# An antibody Fv against a Delftia phage tail assembly protein

The target was a phage tail assembly protein from Delftia.

Target sequence: MTGKTEVTDKPQAATQNTVGGRPCVTVTLETPIKREGGDLAKIQIIKPQTGDLRGVSLVDLMQMNTDAIVKVLPRVTHPSIVPHEVKDMDISDVLQVGTELVNFLLPASARDQAGV

Starting Fv, numbered sequentially along each chain: VH: QVQLVESGGGVVRPGRSLRLSCAASGFTFSDYNMNWVRQAPGKGLEWVAYIITFLDTIYYRDSVKGRFTISRDDSKNTLYLQMNSLRTEDTAVYYCAREQRLSALKGAYIGGMDVWGLGTTVTVSS VL: DIVMTQSPLSLSVTPGEPASISCRSSQSVENWIGVNFLDWYLQKPGHSPQLLIYLGSNRASGVPDRFSGSGSGTEYTLKISRVEAEDVGVYYCMQRYEIPFTFGQGTKLEIK

Predicted complex (target, then binder):
Amino acid sequence: MTGKTEVTDKPQAATQNTVGGRPCVTVTLETPIKREGGDLAKIQIIKPQTGDLRGVSLVDLMQMNTDAIVKVLPRVTHPSIVPHEVKDMDISDVLQVGTELVNFLLPASARDQAGV
Amino acid sequence: QVQLVESGGGVVRPGRSLRLSCAASGFTFSDYNMNWVRQAPGKGLEWVAYIITFLDTIYYRDSVKGRFTISRDDSKNTLYLQMNSLRTEDTAVYYCAREQRLSALKGAYIGGMDVWGLGTTVTVSS
Amino acid sequence: DIVMTQSPLSLSVTPGEPASISCRSSQSVENWIGVNFLDWYLQKPGHSPQLLIYLGSNRASGVPDRFSGSGSGTEYTLKISRVEAEDVGVYYCMQRYEIPFTFGQGTKLEIK
Repeated sequence: MTGKTEVTDKPQAATQNTVGGRPCVTVTLETPIKREGGDLAKIQIIKPQTGDLRGVSLVDLMQMNTDAIVKVLPRVTHPSIVPHEVKDMDISDVLQVGTELVNFLLPASARDQAGV
Repeated sequence: QVQLVESGGGVVRPGRSLRLSCAASGFTFSDYNMNWVRQAPGKGLEWVAYIITFLDTIYYRDSVKGRFTISRDDSKNTLYLQMNSLRTEDTAVYYCAREQRLSALKGAYIGGMDVWGLGTTVTVSS
Repeated sequence: DIVMTQSPLSLSVTPGEPASISCRSSQSVENWIGVNFLDWYLQKPGHSPQLLIYLGSNRASGVPDRFSGSGSGTEYTLKISRVEAEDVGVYYCMQRYEIPFTFGQGTKLEIK
């Protein structure tokens, strides 16, 4: 059974779920991504694996480089978003999503639970 | 007290190998990214290698890539630099340096080098 | 590779007077969020480098408030409001915006 746990955005804590057995975090976008059939207001960020980082500098990603974010997000989002959609995202949503992505890259003992 | 101590430097001929060690104490070593930085005699600082705790991701300056190997053993609180095929231009004092952890500045998760060792001298000469 | 150019390369300062060191990068080391991936280090004679300023303007732990960093994009400045004898050494800027991380050539500060 692959049920989801409800994610809470406040009080600054993210609840992790799984997608296909991989840890993930649900993010509610302030500016939904426009799509035919209905806007996409929520996406899940999936913990990256080595293959998801193919061709991407981890230094660039951890420094919030936009080219790195544009390359990685399509590989680690559910529903999967495309590079054009990432490039058009509102700045505050890119920061929120990028912060959650980078948080997976830290040791569990050092992880920032709610973006302090 | 937070401390880094390098060892393993020496005088060797070109083409030989050395292994540098950096013993860490006073902090949880496994939580920190680590660097090697070198300084040739009378010259400035030069970054050499970087190891990120996530998947032990590693980067090198181009001039040492394929010859040097950075590694860590968290059970021994020790950072290593294996230096093969040494050249005279590798002559320098080698420092290990700890990256600070930044928790309060979103968008910046790689810090500066807040703790440095005393350095160990490598001399490559014929 | 991002080239970091410091000026001046050497300066002599009367104790109690201000000092200013500039660092220019060959491309921006400020990301789209406005974070400056630029640090300042001091190497006192016979010692290892020590971190003074990180991310353009943040003082490292234990660094006196007479040290301040400023700048953005490609131009950064380290200021010492009142130079003391203990400030003697070589000052380096370093970018960590992208690999390889690169240092400036250094600025030697002396007391006259």

All structures and changes in binding described here were computed, and none was measured.

## CDR-H3 and CDR-L3

The first variant combined heavy-chain Gly107Tyr with light-chain Arg96Lys and came out ahead of the starting design in the prediction. The glycine had only grazed target Met64, whereas the tyrosine lay against Leu95 on a target helix. Light-chain Lys96, like the arginine before it, made only glancing contact. Covering a leucine with an aromatic ring seemed the likelier benefit, although the paired change could not establish that. Both substitutions entered the working design.

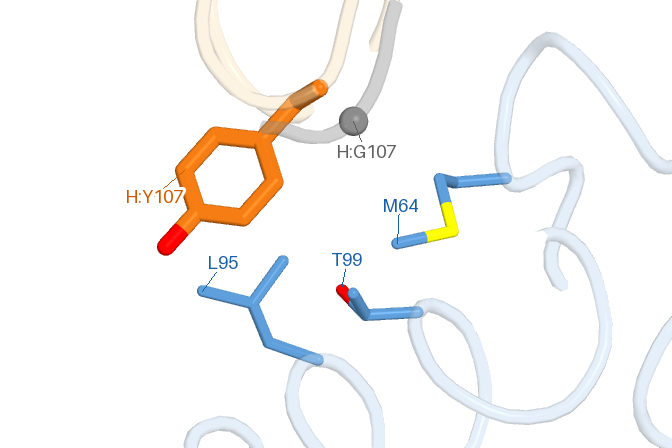
Heavy-chain Gly107Tyr beside target Met64, Leu95 and Thr99, with the old residue in gray, the new one in orange and the target residues in blue. These views use one predicted model apiece and draw its polar contacts as dashes; the description keeps to bonds found in a majority of the models.

Heavy-chain Tyr107Asp together with Ile110Arg was strongly disfavored by the calculation. Tyr107 had covered target Leu95, and Ile110 had rested on target Val59 and Met62, but the variant could not be placed reliably on the target. Putting charges against these nonpolar side chains was probably costly, though the blame could not be divided.

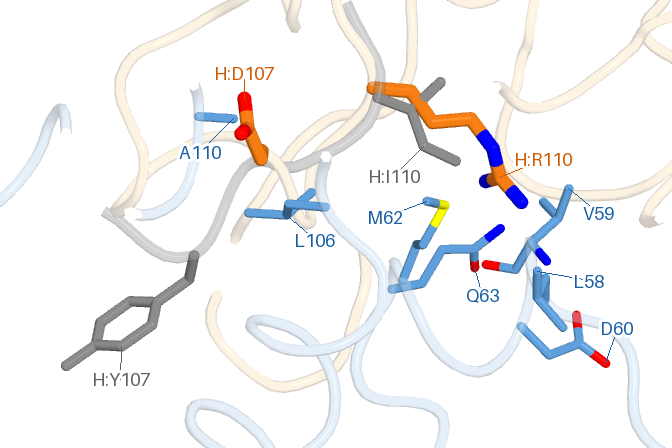
Heavy-chain Tyr107Asp and Ile110Arg, laid onto the earlier design's pose, near target Val59, Asp60, Met62 and Gln63.

## CDR-H2 and CDR-L1

Heavy-chain Thr57Trp came out far behind the working design in the prediction. The small CDR-H2 threonine had sat against target Leu58. With tryptophan no dependable binding arrangement emerged, so a penalty for the extra bulk was only a guess.

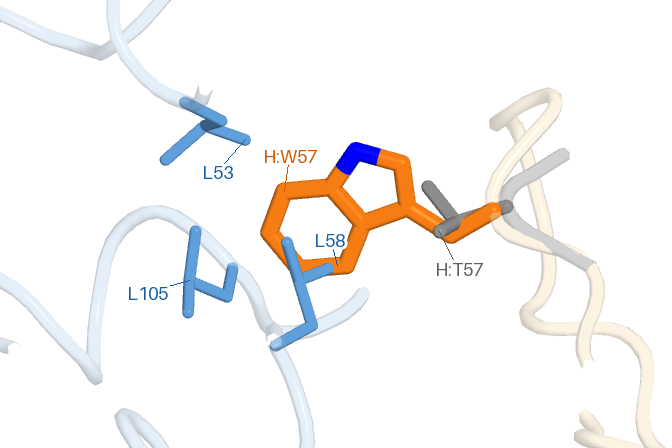
Heavy-chain Thr57Trp, superposed on the earlier design's pose, with target Leu53, Leu58 and Leu105.

Light-chain Trp32Leu, in CDR-L1, was expected to reduce affinity sharply. The tryptophan had hydrogen-bonded to the backbone of target Met64 while spreading across that residue and target Thr66, Ile91 and Leu95. The leucine variant gave no trustworthy pose. Leucine has neither the broad face of an indole nor its hydrogen-bond donor, which suggested that hydrophobicity alone was insufficient here.

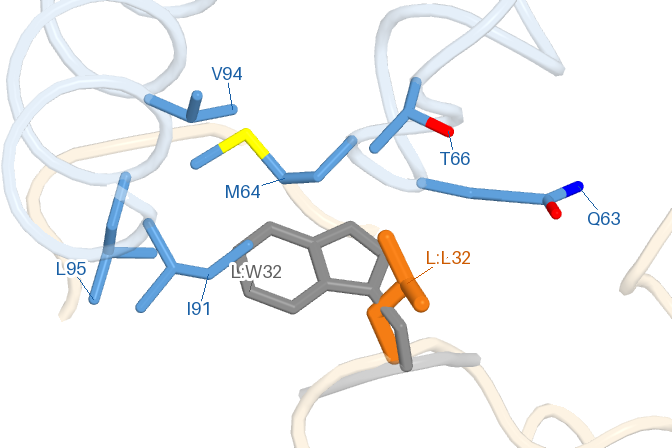
Light-chain Trp32Leu, laid onto the earlier design's pose, among target Met64, Thr66, Ile91 and Leu95.

## The heavy-chain loops

The calculation disfavored heavy-chain Tyr107Asn. Where the tyrosine had covered target Leu95, asparagine found no lasting partner, and a renewed contact between light-chain Trp32 and target Val94 did not compensate. This single substitution supported the idea that the ring itself contributed, a short amide being a poor match for leucine.

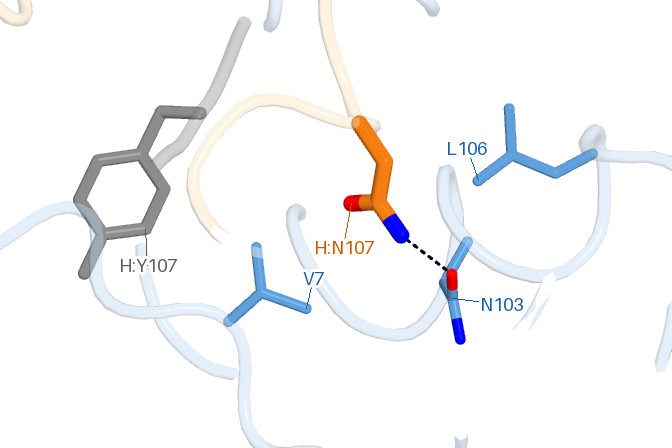
Heavy-chain Tyr107Asn, with the old binder laid onto the new pose and target Val7, Asn103 and Leu106 drawn.

With heavy-chain Leu55Gln, the design fell behind in the prediction. The CDR-H2 leucine had leaned on target Gln49 and Thr50. Glutamine stayed against Thr50 and hydrogen-bonded to it, but lost Gln49. A polar group must shed water to form such a bond, and the exchange apparently did not repay the lost packing.

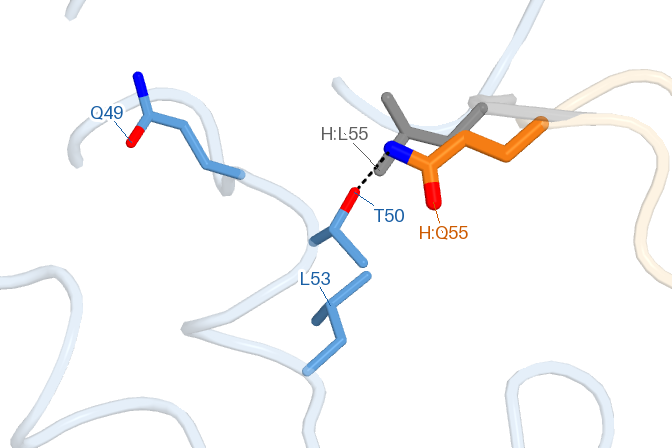
Heavy-chain Leu55Gln next to target Gln49, Thr50 and Leu53.

Heavy-chain Arg101Leu, in CDR-H3, was expected to enhance affinity. The arginine's hydrogen bond to target Ser109 gave way to leucine packing against the neighboring target Ala110. A compact nonpolar side chain plausibly suited that methyl group and avoided the cost of holding a long, charged one at the interface. Leu101 was carried forward in the working design.

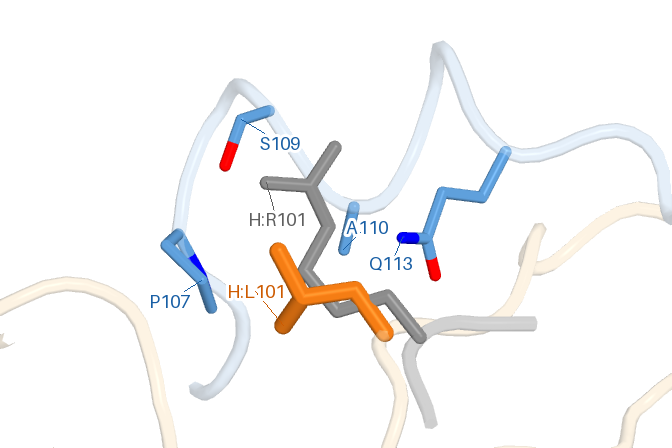
Heavy-chain Arg101Leu facing target Pro107, Ser109, Ala110 and Gln113.

On this new background, heavy-chain Thr57Trp was tried again and was disfavored by the calculation. This time its contacts could be seen: the indole kept the threonine's partner, target Leu58, and also reached target Thr50 and Leu53. The wider contact did not explain the poorer result, and threonine stayed.

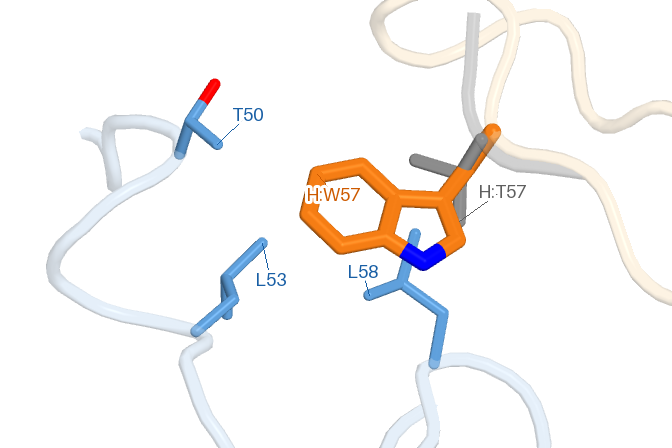
Heavy-chain Thr57Trp with target Thr50, Leu53 and Leu58.

## Around target Val59, Met64 and Leu95

Pairing heavy-chain Tyr50Val with light-chain Ile33Glu put the variant far behind in the prediction. The tyrosine had reached target Val59, whereas the shorter valine made no consistent contact. The glutamate kept the isoleucine's neighbors, target Met64 and Leu95, which set a carboxylate against nonpolar side chains. Heavy-chain Tyr109 also parted from target Val102. Either substitution could have been harmful, and neither was tested alone.

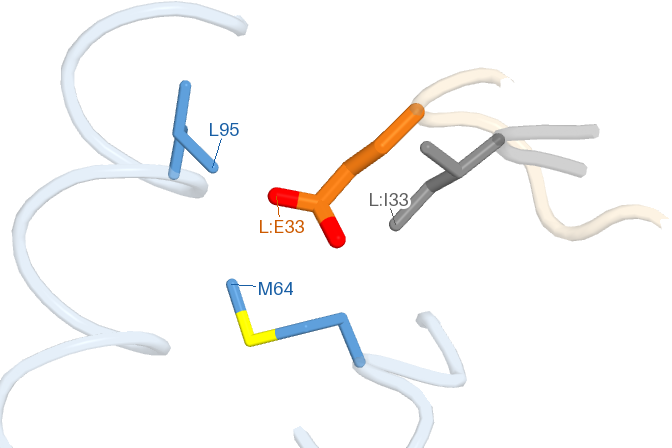
Light-chain Ile33Glu against target Met64 and Leu95.

Heavy-chain Tyr107Trp was expected to reduce affinity. Both rings lay on target Leu95, so the contacts offered no clear reason. The larger indole may simply have fitted this spot less comfortably than a single ring.

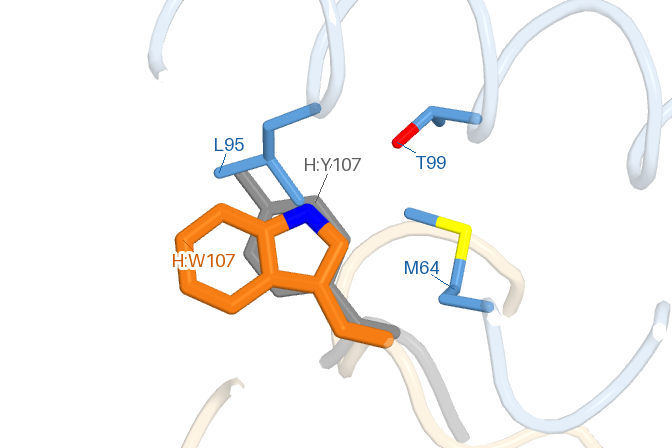
Heavy-chain Tyr107Trp near target Met64, Leu95 and Thr99.

## Aromatic contacts of the heavy chain and their neighbors

A variant carrying heavy-chain Phe54Ile and Leu102Trp was heavily disfavored by the calculation. Phe54 had bridged target Pro48, Leu53, Leu58 and Leu105, of which isoleucine retained only Leu105. Heavy-chain Leu102 had merely brushed target Ala110, and its replacement held no stable contact. Packing was also lost between light-chain Trp32 and target Met64, and between light-chain Tyr97 and target Gln63. Removing the ring from its hydrophobic cluster looked the likelier cause, but was not isolated.

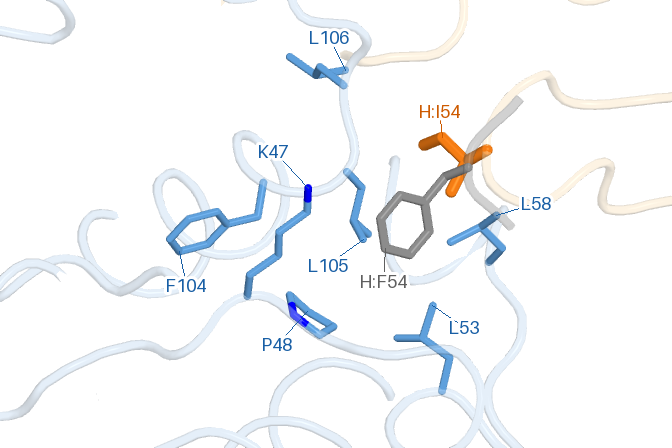
Heavy-chain Phe54Ile amid target Pro48, Leu53, Leu58 and Leu105.

Heavy-chain Tyr107Phe came out about level in the prediction. Phenylalanine preserved the contact with target Leu95, suggesting that the hydroxyl mattered little. Elsewhere, heavy-chain Ile52 and Ser103 picked up target Met62 and Ala110, respectively, while light-chain Trp32 lost its packing against target Met64. The working design kept tyrosine.

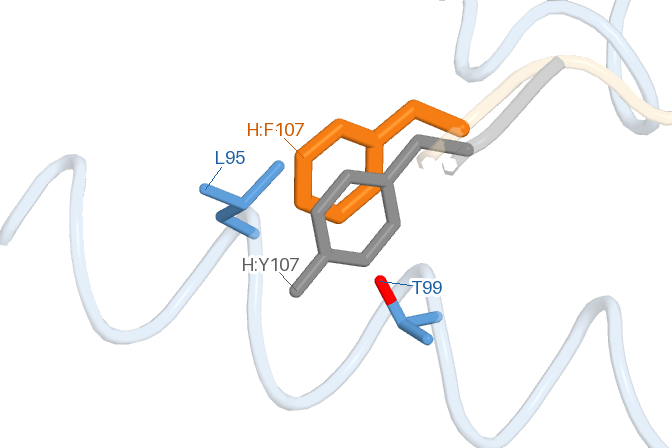
Heavy-chain Tyr107Phe beside target Leu95 and Thr99.

Together, heavy-chain Thr53Leu and Phe54Tyr were expected to reduce affinity. The leucine settled against target Pro107, which threonine had scarcely reached. The tyrosine kept all of the phenylalanine's partners, added target Lys47 and Phe104, and hydrogen-bonded to the backbone of target Pro48. These gains left the outcome unexplained. Burying a hydroxyl or crowding the loop might have carried a cost, but the two substitutions were not separated.

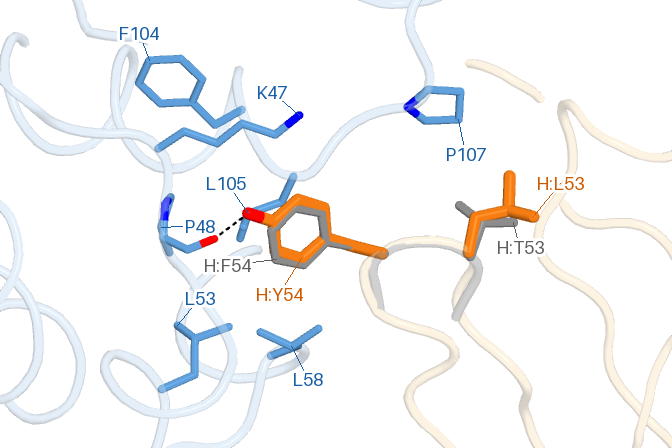
Heavy-chain Thr53Leu and Phe54Tyr with target Lys47, Pro48, Phe104 and Pro107 among the surrounding residues.

Heavy-chain Asp31Met combined with Leu55Ser came out far behind in the prediction. In CDR-H1, the aspartate had rested on target Pro107 and hydrogen-bonded to target Ser109, whereas methionine only skimmed target Ser109 and Ala110. Serine at position 55, like glutamine earlier, bonded to target Thr50 but lost target Gln49. Heavy-chain Ile52 gained packing and heavy-chain Tyr109 a backbone hydrogen bond, both with target Met62, while light-chain Trp32 stopped packing against target Met64. The losses at both substituted positions may have contributed.

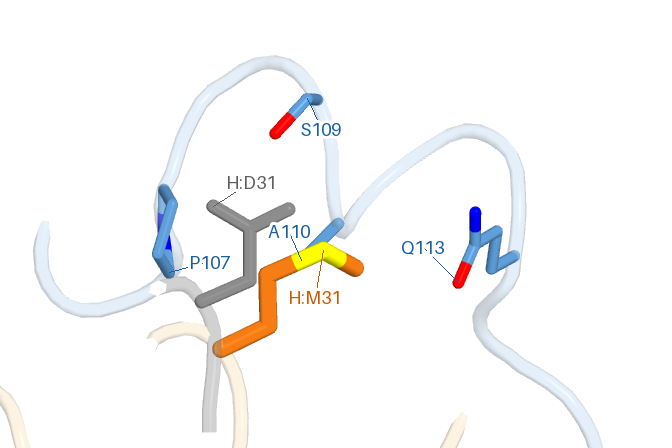
Heavy-chain Asp31Met near target Pro107, Ser109, Ala110 and Gln113.

## The whole interface

The best design overall carried heavy-chain Gly107Tyr and Arg101Leu with light-chain Arg96Lys. The calculation favored it over the starting design by a wide margin, and its interface was modelled with moderate confidence.

Its sequence: VH: QVQLVESGGGVVRPGRSLRLSCAASGFTFSDYNMNWVRQAPGKGLEWVAYIITFLDTIYYRDSVKGRFTISRDDSKNTLYLQMNSLRTEDTAVYYCAREQLLSALKYAYIGGMDVWGLGTTVTVSS VL: DIVMTQSPLSLSVTPGEPASISCRSSQSVENWIGVNFLDWYLQKPGHSPQLLIYLGSNRASGVPDRFSGSGSGTEYTLKISRVEAEDVGVYYCMQKYEIPFTFGQGTKLEIK

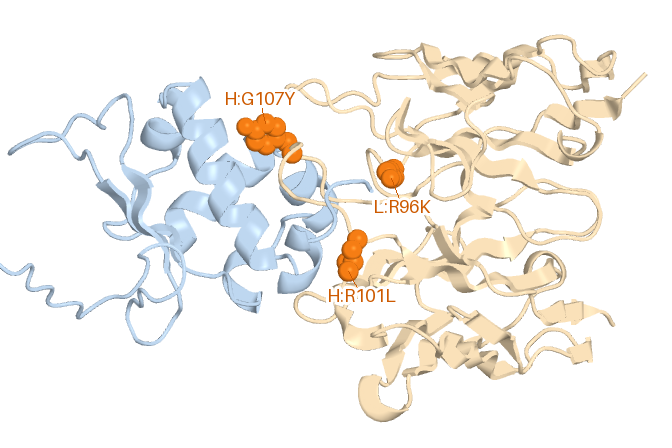
The complete final complex, with the target in pale blue, the binder in pale orange and the side chains that differ from the start as orange spheres.

The predictions favored a largely nonpolar binding surface with carefully sized rings. The clearest preferences were tryptophan at light-chain 32, tyrosine or phenylalanine at heavy-chain 107 over target Leu95, leucine at heavy-chain 55 and 101, and threonine over tryptophan at heavy-chain 57.

Paired substitutions argued less directly for keeping heavy-chain Phe54 in its leucine-rich cluster, heavy-chain Tyr50 and Ile110 on target Val59, light-chain Ile33 on target Met64 and Leu95, and heavy-chain Asp31 as the partner of target Ser109. Hydrogen bonds from heavy-chain Tyr59 to target Leu58, and from light-chain Asn31, Lys96 and Tyr97 to target Gln63, also featured in the model, though their worth was not tested individually.

The calculation disfavored variants that put charges against nonpolar patches, traded packing for a polar side chain, or replaced an aromatic residue with a smaller aliphatic one. Extra bulk was no dependable remedy, since several variants touched more of the target and were still predicted to bind less well.